# Minibinder design against a YhgA-like putative transposase

The target is a putative transposase with a YhgA-like domain, from Erysipelotrichaceae; the sequence used may be a single domain of it.

Target sequence: MNQEYLEFVKALRPIDDIFMKVIFNDQHCIELLFNIIFEEDISITEWHIQDEYRNLHGRTVIMDIVASTENGNIIDVEMERSLKNASPLRARFHASILDSSLSYVNEKWEKLPEIYVIFICEKDVLETNRLKNHIQRHGEDGEAFKDKVHIIYMNATKEDETPLGKLMHDLRCENHEDMYDEVLKERVRYFKQKEGGKKIMCDMMEK

Starting binder, 74 residues: NSSDTKYKILKYILRDSSLRQLAYDIYGSDLTDEDIEKYKDMFVEYVRENHPDLNLNDHDAIEDILEKFLEENK

Modelled complex:
């Protein structure tokens, strides 16, 4: 195996684009992510990594992790390291694209799924100094608009002793030995230390 | 040898990363797979010529350089 590839792999973190798609191309890891974010047991029926979505005008976005839950909810998770890729306008567009791509002709509006667009960012995008920001539309009287669209921003640079804070820590870890979650830890260990996982990483970069 | 490997890693980063989304954002979504591959090859040569000391784990630097490259080739 090429040692330069292996040295590059050593520095990868689960939040990094090229490692994120390897780590989270696994149902257990995605469900773990959702269980921690939503604080409930979530089962997914379908998922895609870095899938392309296109509107009628040909505008394309690539979504990092998109999953359908057993309850019919749609969850998009984006892992971003820069502010310009984490704009609230991108989150709005992601939600719109999911709606336009998932509705069928003749379906009633009540069948539109609950949609979550989640940005996990290495910046405090909303400048709230909060680990998690949950955004929904409200009317002038403060009542929820009930449009079933949720935007969530997480600040991955902020850590605490909660499961979510520990998840944010783990996403930034280069070394699996520093990770809290045993499922993610073993997934990272496989691709960085096991011969089969190291071969997969090297083969992907050679091609 | 190690120089060739560095640019294979860079090309892989461009193939399987959110940096491909940046090309779509700047040039529009009508890019074919052939167009994307062409721009990746051109960008690798651009980095080889203009940024030989680029750290491939510096994701912000790669994205900034890629954005400038794509804007210049619009």
């Amino acid at each position: 195996m090429n040692q330069e590839y292996l040295e590059f792999v050593k520095a990868l973190r689960p939040i990094d684009d090229i490692f994120m798609k390897v780590i989270f191309n696994d149902q257990h890891c995605i469900e773990l992510l959702f269980n921690i974010i939503f604080e409930e047991d979530i089962s997914i029926t379908e998922w895609h990594i870095q899938d392309e979505y296109r509107n009628l005008h040909g505008r394309t976005v690539i979504m990092d992790i998109v999953a359908s839950t057993e309850n019919g909810n749609i969850i998009d998770v984006e892992m971003e390291r820069s502010l310009k890729n984490a704009s609230p306008l991108r989150a709005r567009f992601h939600a719109s694209i999911l709606d336009s791509s998932l509705s069928y002709v003749n379906e009633k509006w009540e069948k539109l799924p609950e949609i979550y667009v989640i940005f996990i960012c290495e910046k405090d995008v909303l400048e709230t100094n909060r680990l998690k920001n949950h955004i929904q539309r409200h009317g002038e009287d403060g009542e929820a608009f009930k449009d079933k669209v949720h935007i969530i921003y997480m600040n991955a640079t902020k850590e605490d002793e909660t499961p979510l804070g520990k998840l944010m820590h783990d996403l930034r870890c280069e070394n699996h030995e520093d990770m809290y979650d045993e499922v993610l830890k073993e997934r990272v260990r496989y691709f960085k230390q096991k011969e089969g996982g190291k071969k997969i990483m090297c083969d992907m970069m050679e091609k | 040898n190690s120089s060739d490997t560095k640019y294979k890693i860079l090309k892989y980063i461009l193939r399987d990363s959110s940096l491909r989304q940046l090309a779509y954002d700047i040039y529009g979504s009508d890019l074919t797979d052939e167009d994307i591959e062409k721009y990746k090859d051109m960008f690798v040569e651009y980095v080889r010529e203009n940024h030989p000391d680029l750290n491939l784990n510096d994701h912000d630097a790669i994205e900034d350089i890629l954005e400038k490259f794509l804007e210049e080739n619009k």

The site spans the target's helical residues Y5, F8, I18, M204 and M205, a strand region from Q50 to I62, and a charged patch around R81 and K84. Every structure here, and every gain, loss or tie, is a computed estimate rather than a measurement. Each step modifies the template, meaning the best design so far.

## Step 1: R to E at position 20, Q to M at position 21, L to Q at position 56

In binder helix 2, R20 forms a salt bridge with target E52, and Q21 hydrogen-bonds to the backbone of target T60 and I62. Binder loop residue L56 rests on target F8.

Predicted affinity falls sharply, and the template stays. No reliable pose emerges; repulsion from target E52 and lost backbone bonds are both plausible causes.

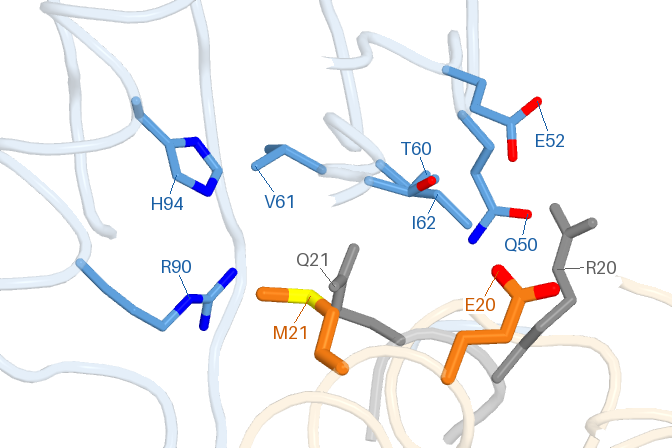
Q to M at position 21 and R to E at position 20 near target E52, T60 and I62, with old side chains gray, new ones orange and target residues blue. Throughout, dashed lines are the polar contacts of just the one model drawn; a bond that most other predictions lack is treated as absent in the text.

## Step 2: R to K at position 15, D to F at position 16, H to Y at position 59

Binder R15 grazes target M204, and the binder's loop residue D16 grazes target D17, I18 and K21. H59, in binder helix 4, lies against target D16 and R81.

The variant ranks higher and becomes the template. K15 bonds through its backbone to target Q50, F16 covers target I18 and K21, and Y59 keeps the histidine's contacts. Binder D60 and E63 gain salt bridges to target R81. Removing an acid beside target D17 may help, but credit cannot be divided.

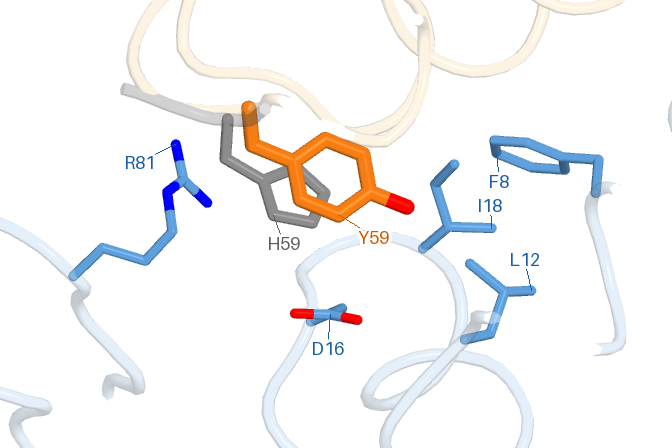
H to Y at position 59, near target D16, I18 and R81.

## Step 3: D to F at position 25

D25, in binder helix 2, pairs with target R59.

This substitution is predicted to impair binding and is dropped. The ring hardly reaches R59, and binder Q21 and S29 lose hydrogen bonds to target T60, suggesting that its bulk disturbs the fit along the strand.

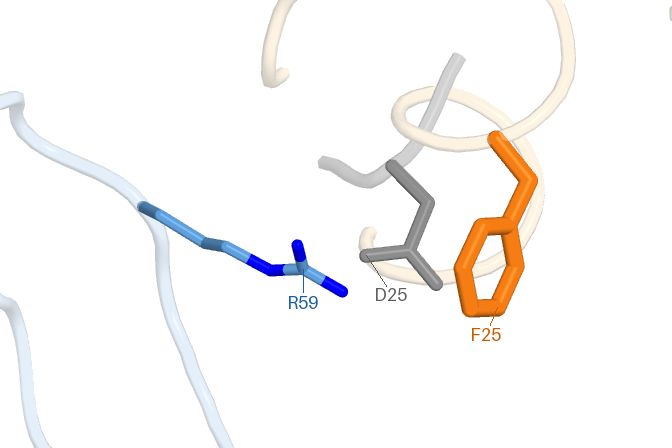
D to F at position 25, beside target R59.

## Step 4: Y to F at position 24, N to D at position 57, D to T at position 60

Binder Y24 hydrogen-bonds to target E52 and lies across T60 and I62. Binder N57 touches target F8, and D60 pairs with target R81.

Predicted affinity is much lower, so none is kept. F24 moves to target R59, D57 makes only glancing contact, and T60 of the binder has no stable partner. The missing hydroxyl and the missing salt bridge could each contribute.

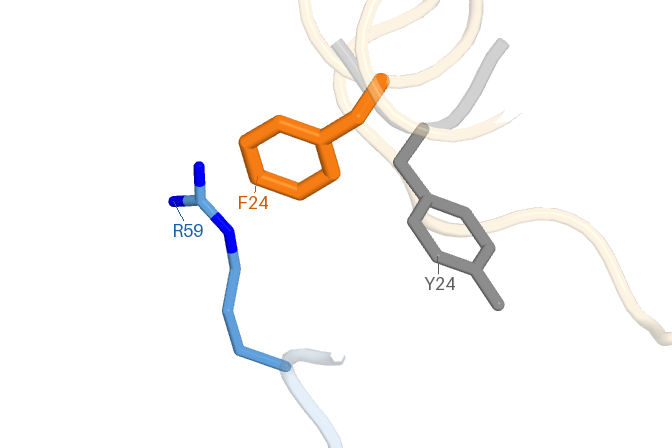
Y to F at position 24 near target R59, with the old binder overlaid on the new pose.

## Step 5: R to V at position 20, L to Q at position 56, N to H at position 57

Binder R20 contacts target E52 and I62, while L56 and N57 sit against target F8.

The result is far inferior by the score and is discarded. With no dependable pose, contacts cannot explain it, though step 1 also put a polar glutamine at position 56.

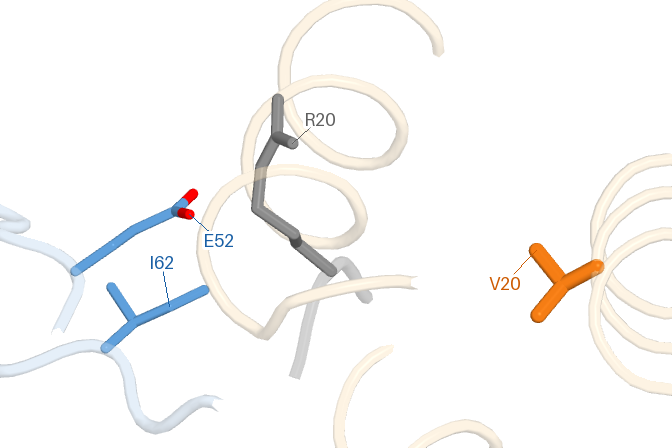
R to V at position 20 near target E52 and I62, with the variant overlaid on the earlier pose.

## Step 6: Y to F at position 12, R to L at position 20

Y12, in binder helix 1, nestles against target I18, M204 and M205. Binder R20 still contacts target E52 and I62.

Predicted affinity rises, and both substitutions enter the template. F12 adds target F8 to its contacts, while L20 keeps I62 without the salt bridge. Binder S17 gains a hydrogen bond to target D64. Nonpolar side chains probably suit these greasy surfaces, though neither substitution is tested alone.

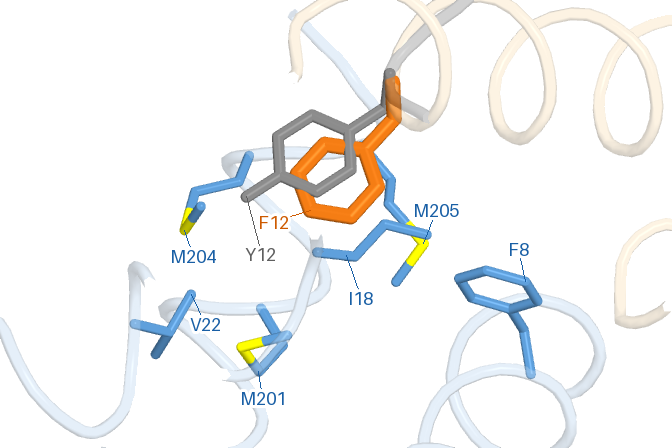
Y to F at position 12, among target F8, I18, M204 and M205.

## Step 7: S to Y at position 17, Q to V at position 21

S17, in binder helix 2, hydrogen-bonds to target K21, Q50 and D64. Binder Q21 holds the backbone of target T60 and I62.

The pair ranks lower and is set aside. Y17 only skims the target, and V21 makes no lasting contact. Tyrosine is probably too large for the serine's niche, and valine has no side-chain group for hydrogen bonding.

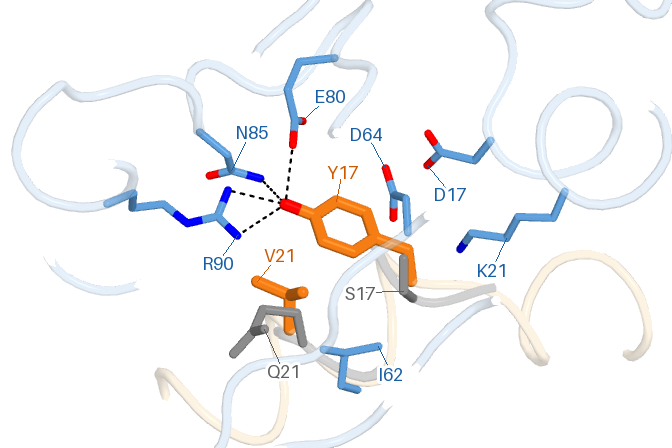
S to Y at position 17 and Q to V at position 21, near target K21, I62 and D64.

## Step 8: I to L at position 13, S to Y at position 17, S to Y at position 29

Binder I13 touches target F8 and I18, and S17 occupies its polar niche. Binder loop residue S29 hydrogen-bonds to target R54, G58 and T60.

Predicted affinity drops steeply, leaving the template unchanged. L13 keeps the same contacts, but Y17 barely engages and Y29 merely leans on target R54 and G58. Losing the serines' hydrogen bonds is the likely cost.

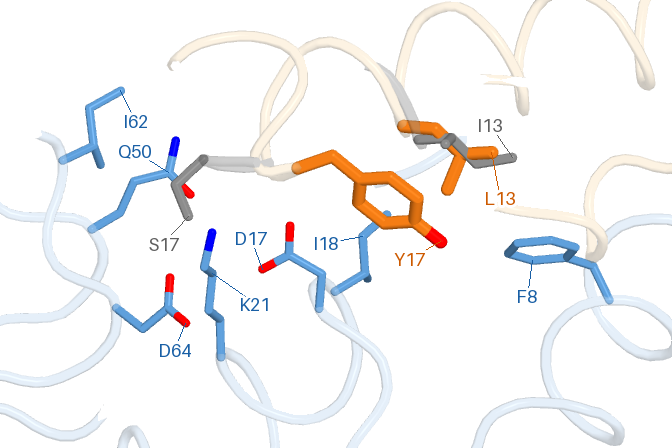
S to Y at position 17 and I to L at position 13, near target F8, I18 and K21.

## Step 9: I to L at position 13, Y to E at position 59

Binder I13 contacts target F8 and I18; Y59 lies against target D16, I18 and R81.

This variant is inferior by the score and is not retained. L13 again preserves its contacts. E59 gains a salt bridge to target R81 but approaches target D16 and D17, whose like charge may outweigh it.

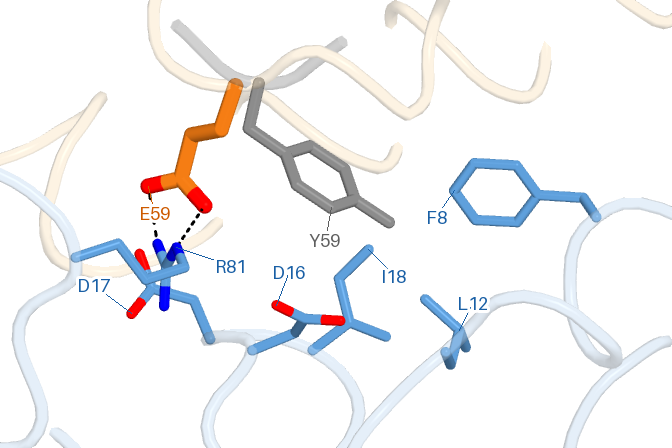
Y to E at position 59, near target D16, D17 and R81.

## Step 10: S to N at position 17, S to N at position 29, E to W at position 67

Binder S17 and S29 make the hydrogen bonds described above, and E67, in binder helix 4, pairs with target K84.

Predicted affinity is lower, and the template stands. N17 still bonds to target K21, Q50 and D64, but N29 loses the strand hydrogen bonds and W67 finds no steady partner. These latter changes are the likelier causes.

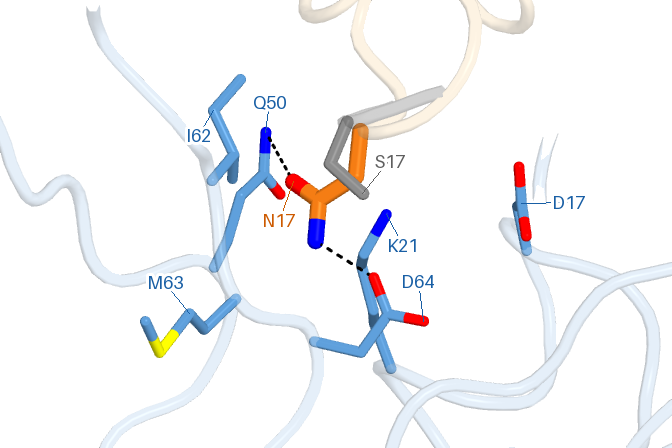
S to N at position 17, near target K21, Q50 and D64.

## Step 11: I to L at position 13, F to N at position 16, Y to E at position 59

Binder F16 covers target D17, I18 and K21, with I13 and Y59 placed as in step 9.

Predicted affinity is essentially unchanged, so the template is kept. N16 touches only target D17, and E59 pairs with R81 without the close like charges. Only position 16 differs from step 9, so asparagine appears to offset that loss, perhaps by letting the loop settle differently.

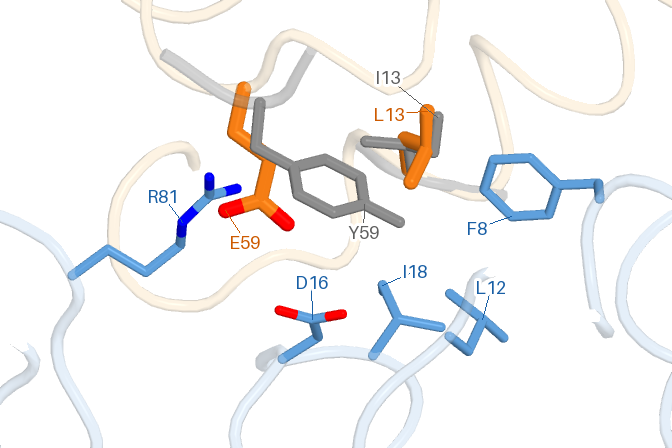
Y to E at position 59 and I to L at position 13, near target F8, I18 and R81.

## Step 12: F to S at position 16

The binder's F16 ring lies on target D17, I18 and K21.

The substitution is predicted to improve binding and is carried forward. S16 touches only I18, but the backbone of binder K15 now bonds to target K21, as in step 11, and binder D25 pairs with target R90. A small neutral residue may let the neighboring backbone fit better.

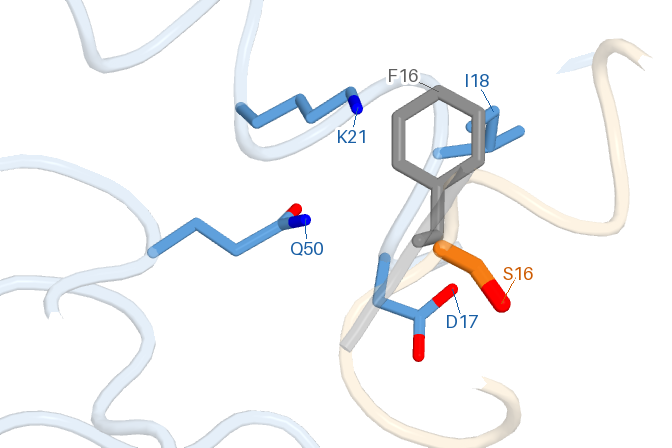
F to S at position 16, near target D17, I18 and K21.

## Step 13: F to M at position 12, Q to Y at position 21

Binder F12 fills the patch of target F8, I18, M204 and M205, while Q21 bonds to the strand backbone.

The variant ranks far lower and is rejected. M12 retains only target I18 and M204, and Y21 rests on target V61 and R90 without the backbone bonds. Both contact points appear weakened.

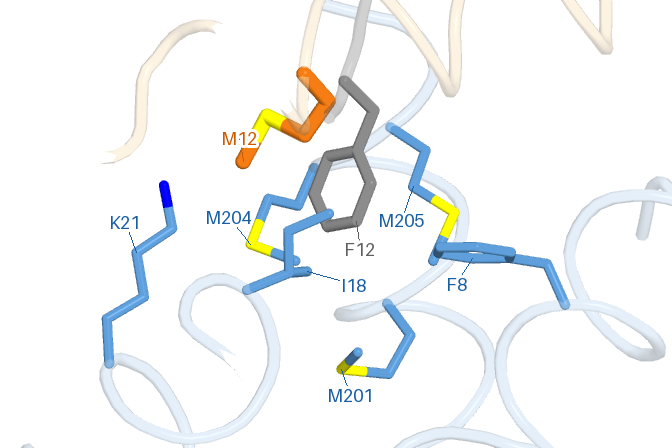
F to M at position 12, among target F8, I18, M204 and M205.

## Step 14: Q to L at position 21

Binder Q21 bonds to the backbone of target T60 and I62 and touches V61.

Predicted affinity falls, so glutamine stays. L21 only brushes those residues. Leucine is similar in size but lacks the amide, so this single substitution points to hydrogen bonding as what the position needs.

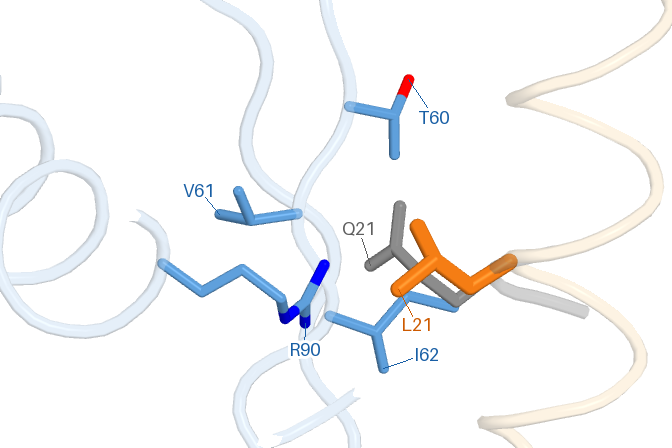
Q to L at position 21, near target T60, V61 and I62.

## Step 15: I to M at position 9, S to R at position 17, S to I at position 18

I9, in binder helix 1, contacts target Y5 and F8. Binder S17 hydrogen-bonds to target D17 and D64, and S18 to target D17.

The combination is predicted to impair binding and is not adopted. M9 keeps its contacts, and R17 forms salt bridges with target D17, D64 and E80. The binder's I18 loses the side-chain bond to target D17, and its K15 loses the bond to target Q50. Those losses, or the cost of burying charges, may outweigh the gains.

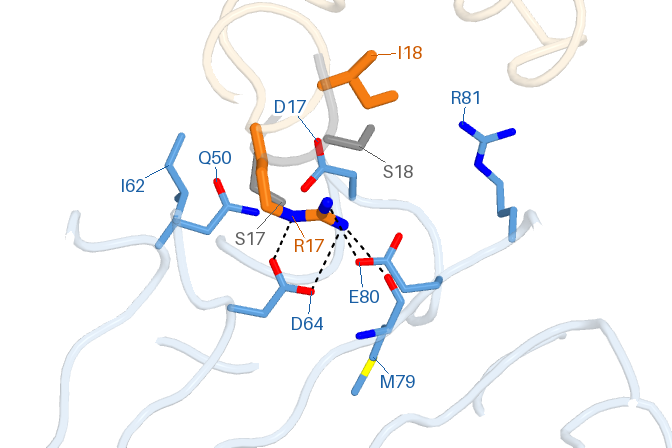
S to R at position 17 and S to I at position 18, near target D17, D64 and E80.

## Step 16: F to N at position 12, L to A at position 20, E to N at position 63

Binder F12 sits in the hydrophobic patch, L20 touches target I62, and E63 contacts target K84 and N85.

Predicted affinity is far lower, and the template remains. The pose shifts: N12 keeps only target M205, A20 loses contact, and N63 just grazes target S82. Lost nonpolar packing probably contributes.

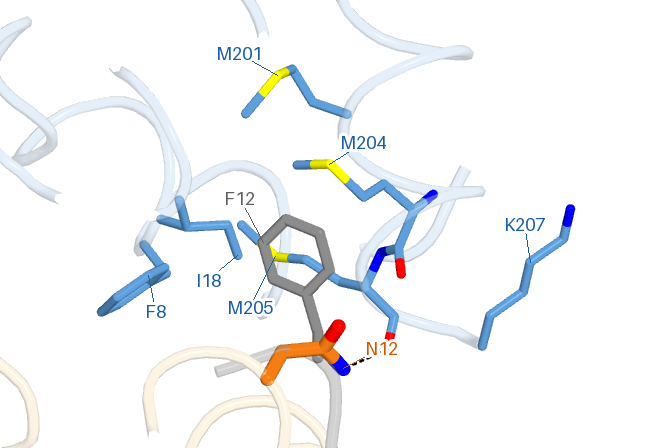
F to N at position 12, near target F8, I18 and M205.

## Step 17: N to Q at position 1, S to H at position 16, N to Y at position 57

Binder N1 has no regular partner, S16 touches target I18, and N57 skims target F8 and A11.

The variant ranks lower and is dropped. Q1 grazes target E4, H16 adds target D17, and Y57 settles on F8 and A11. However, binder K15 loses its bond to target K21, and S18 its bonds to target D17, possibly because a ring again crowds position 16.

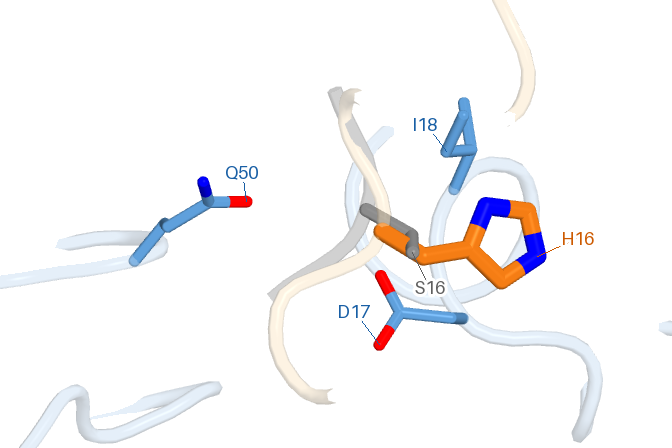
S to H at position 16, near target D17, I18 and Q50.

## The final design

The best design comes from step 12. It carries F12, K15, S16, L20 and Y59, has a confidently modelled interface, and ranks far higher than the start.

Final sequence: NSSDTKYKILKFILKSSSLLQLAYDIYGSDLTDEDIEKYKDMFVEYVRENHPDLNLNDYDAIEDILEKFLEENK

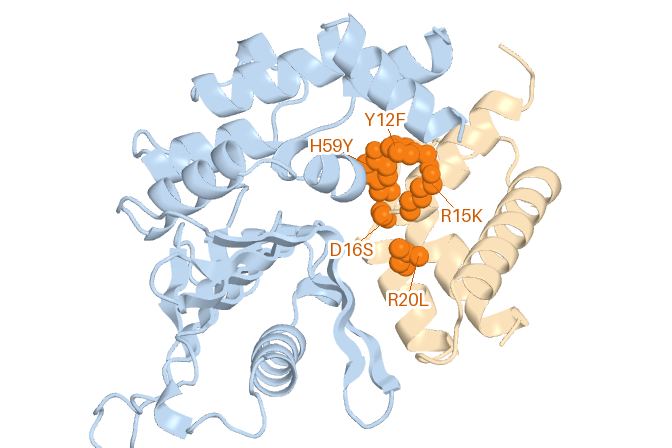
The final complex, with the target pale blue, the binder pale orange and side chains that differ from the start as orange spheres.

## What the target wants from a binder

The predictions favor nonpolar packing from binder helix 1, with F12 against target F8, I18, M204 and M205, flanked by I9 and I13. Along the target strand, they favor L20 on I62 and hydrogen bonds from binder Q21, Y24 and S29. Near target D17, they favor a small neutral residue at position 16 and serines at 17 and 18. The best design also keeps D25 opposite target R90, Y59 on target R81, and helix 4 acids facing target R81 and K84.

The clearest evidence, from single substitutions, argues against removing the amide at position 21 or placing phenylalanine at 16 or 25. Combined substitutions also caution against bulk at 17 and 29, losing the ring at 12, and an acid close to target D16 and D17. Added salt bridges or packing do not reliably raise predicted affinity when existing hydrogen bonds are lost.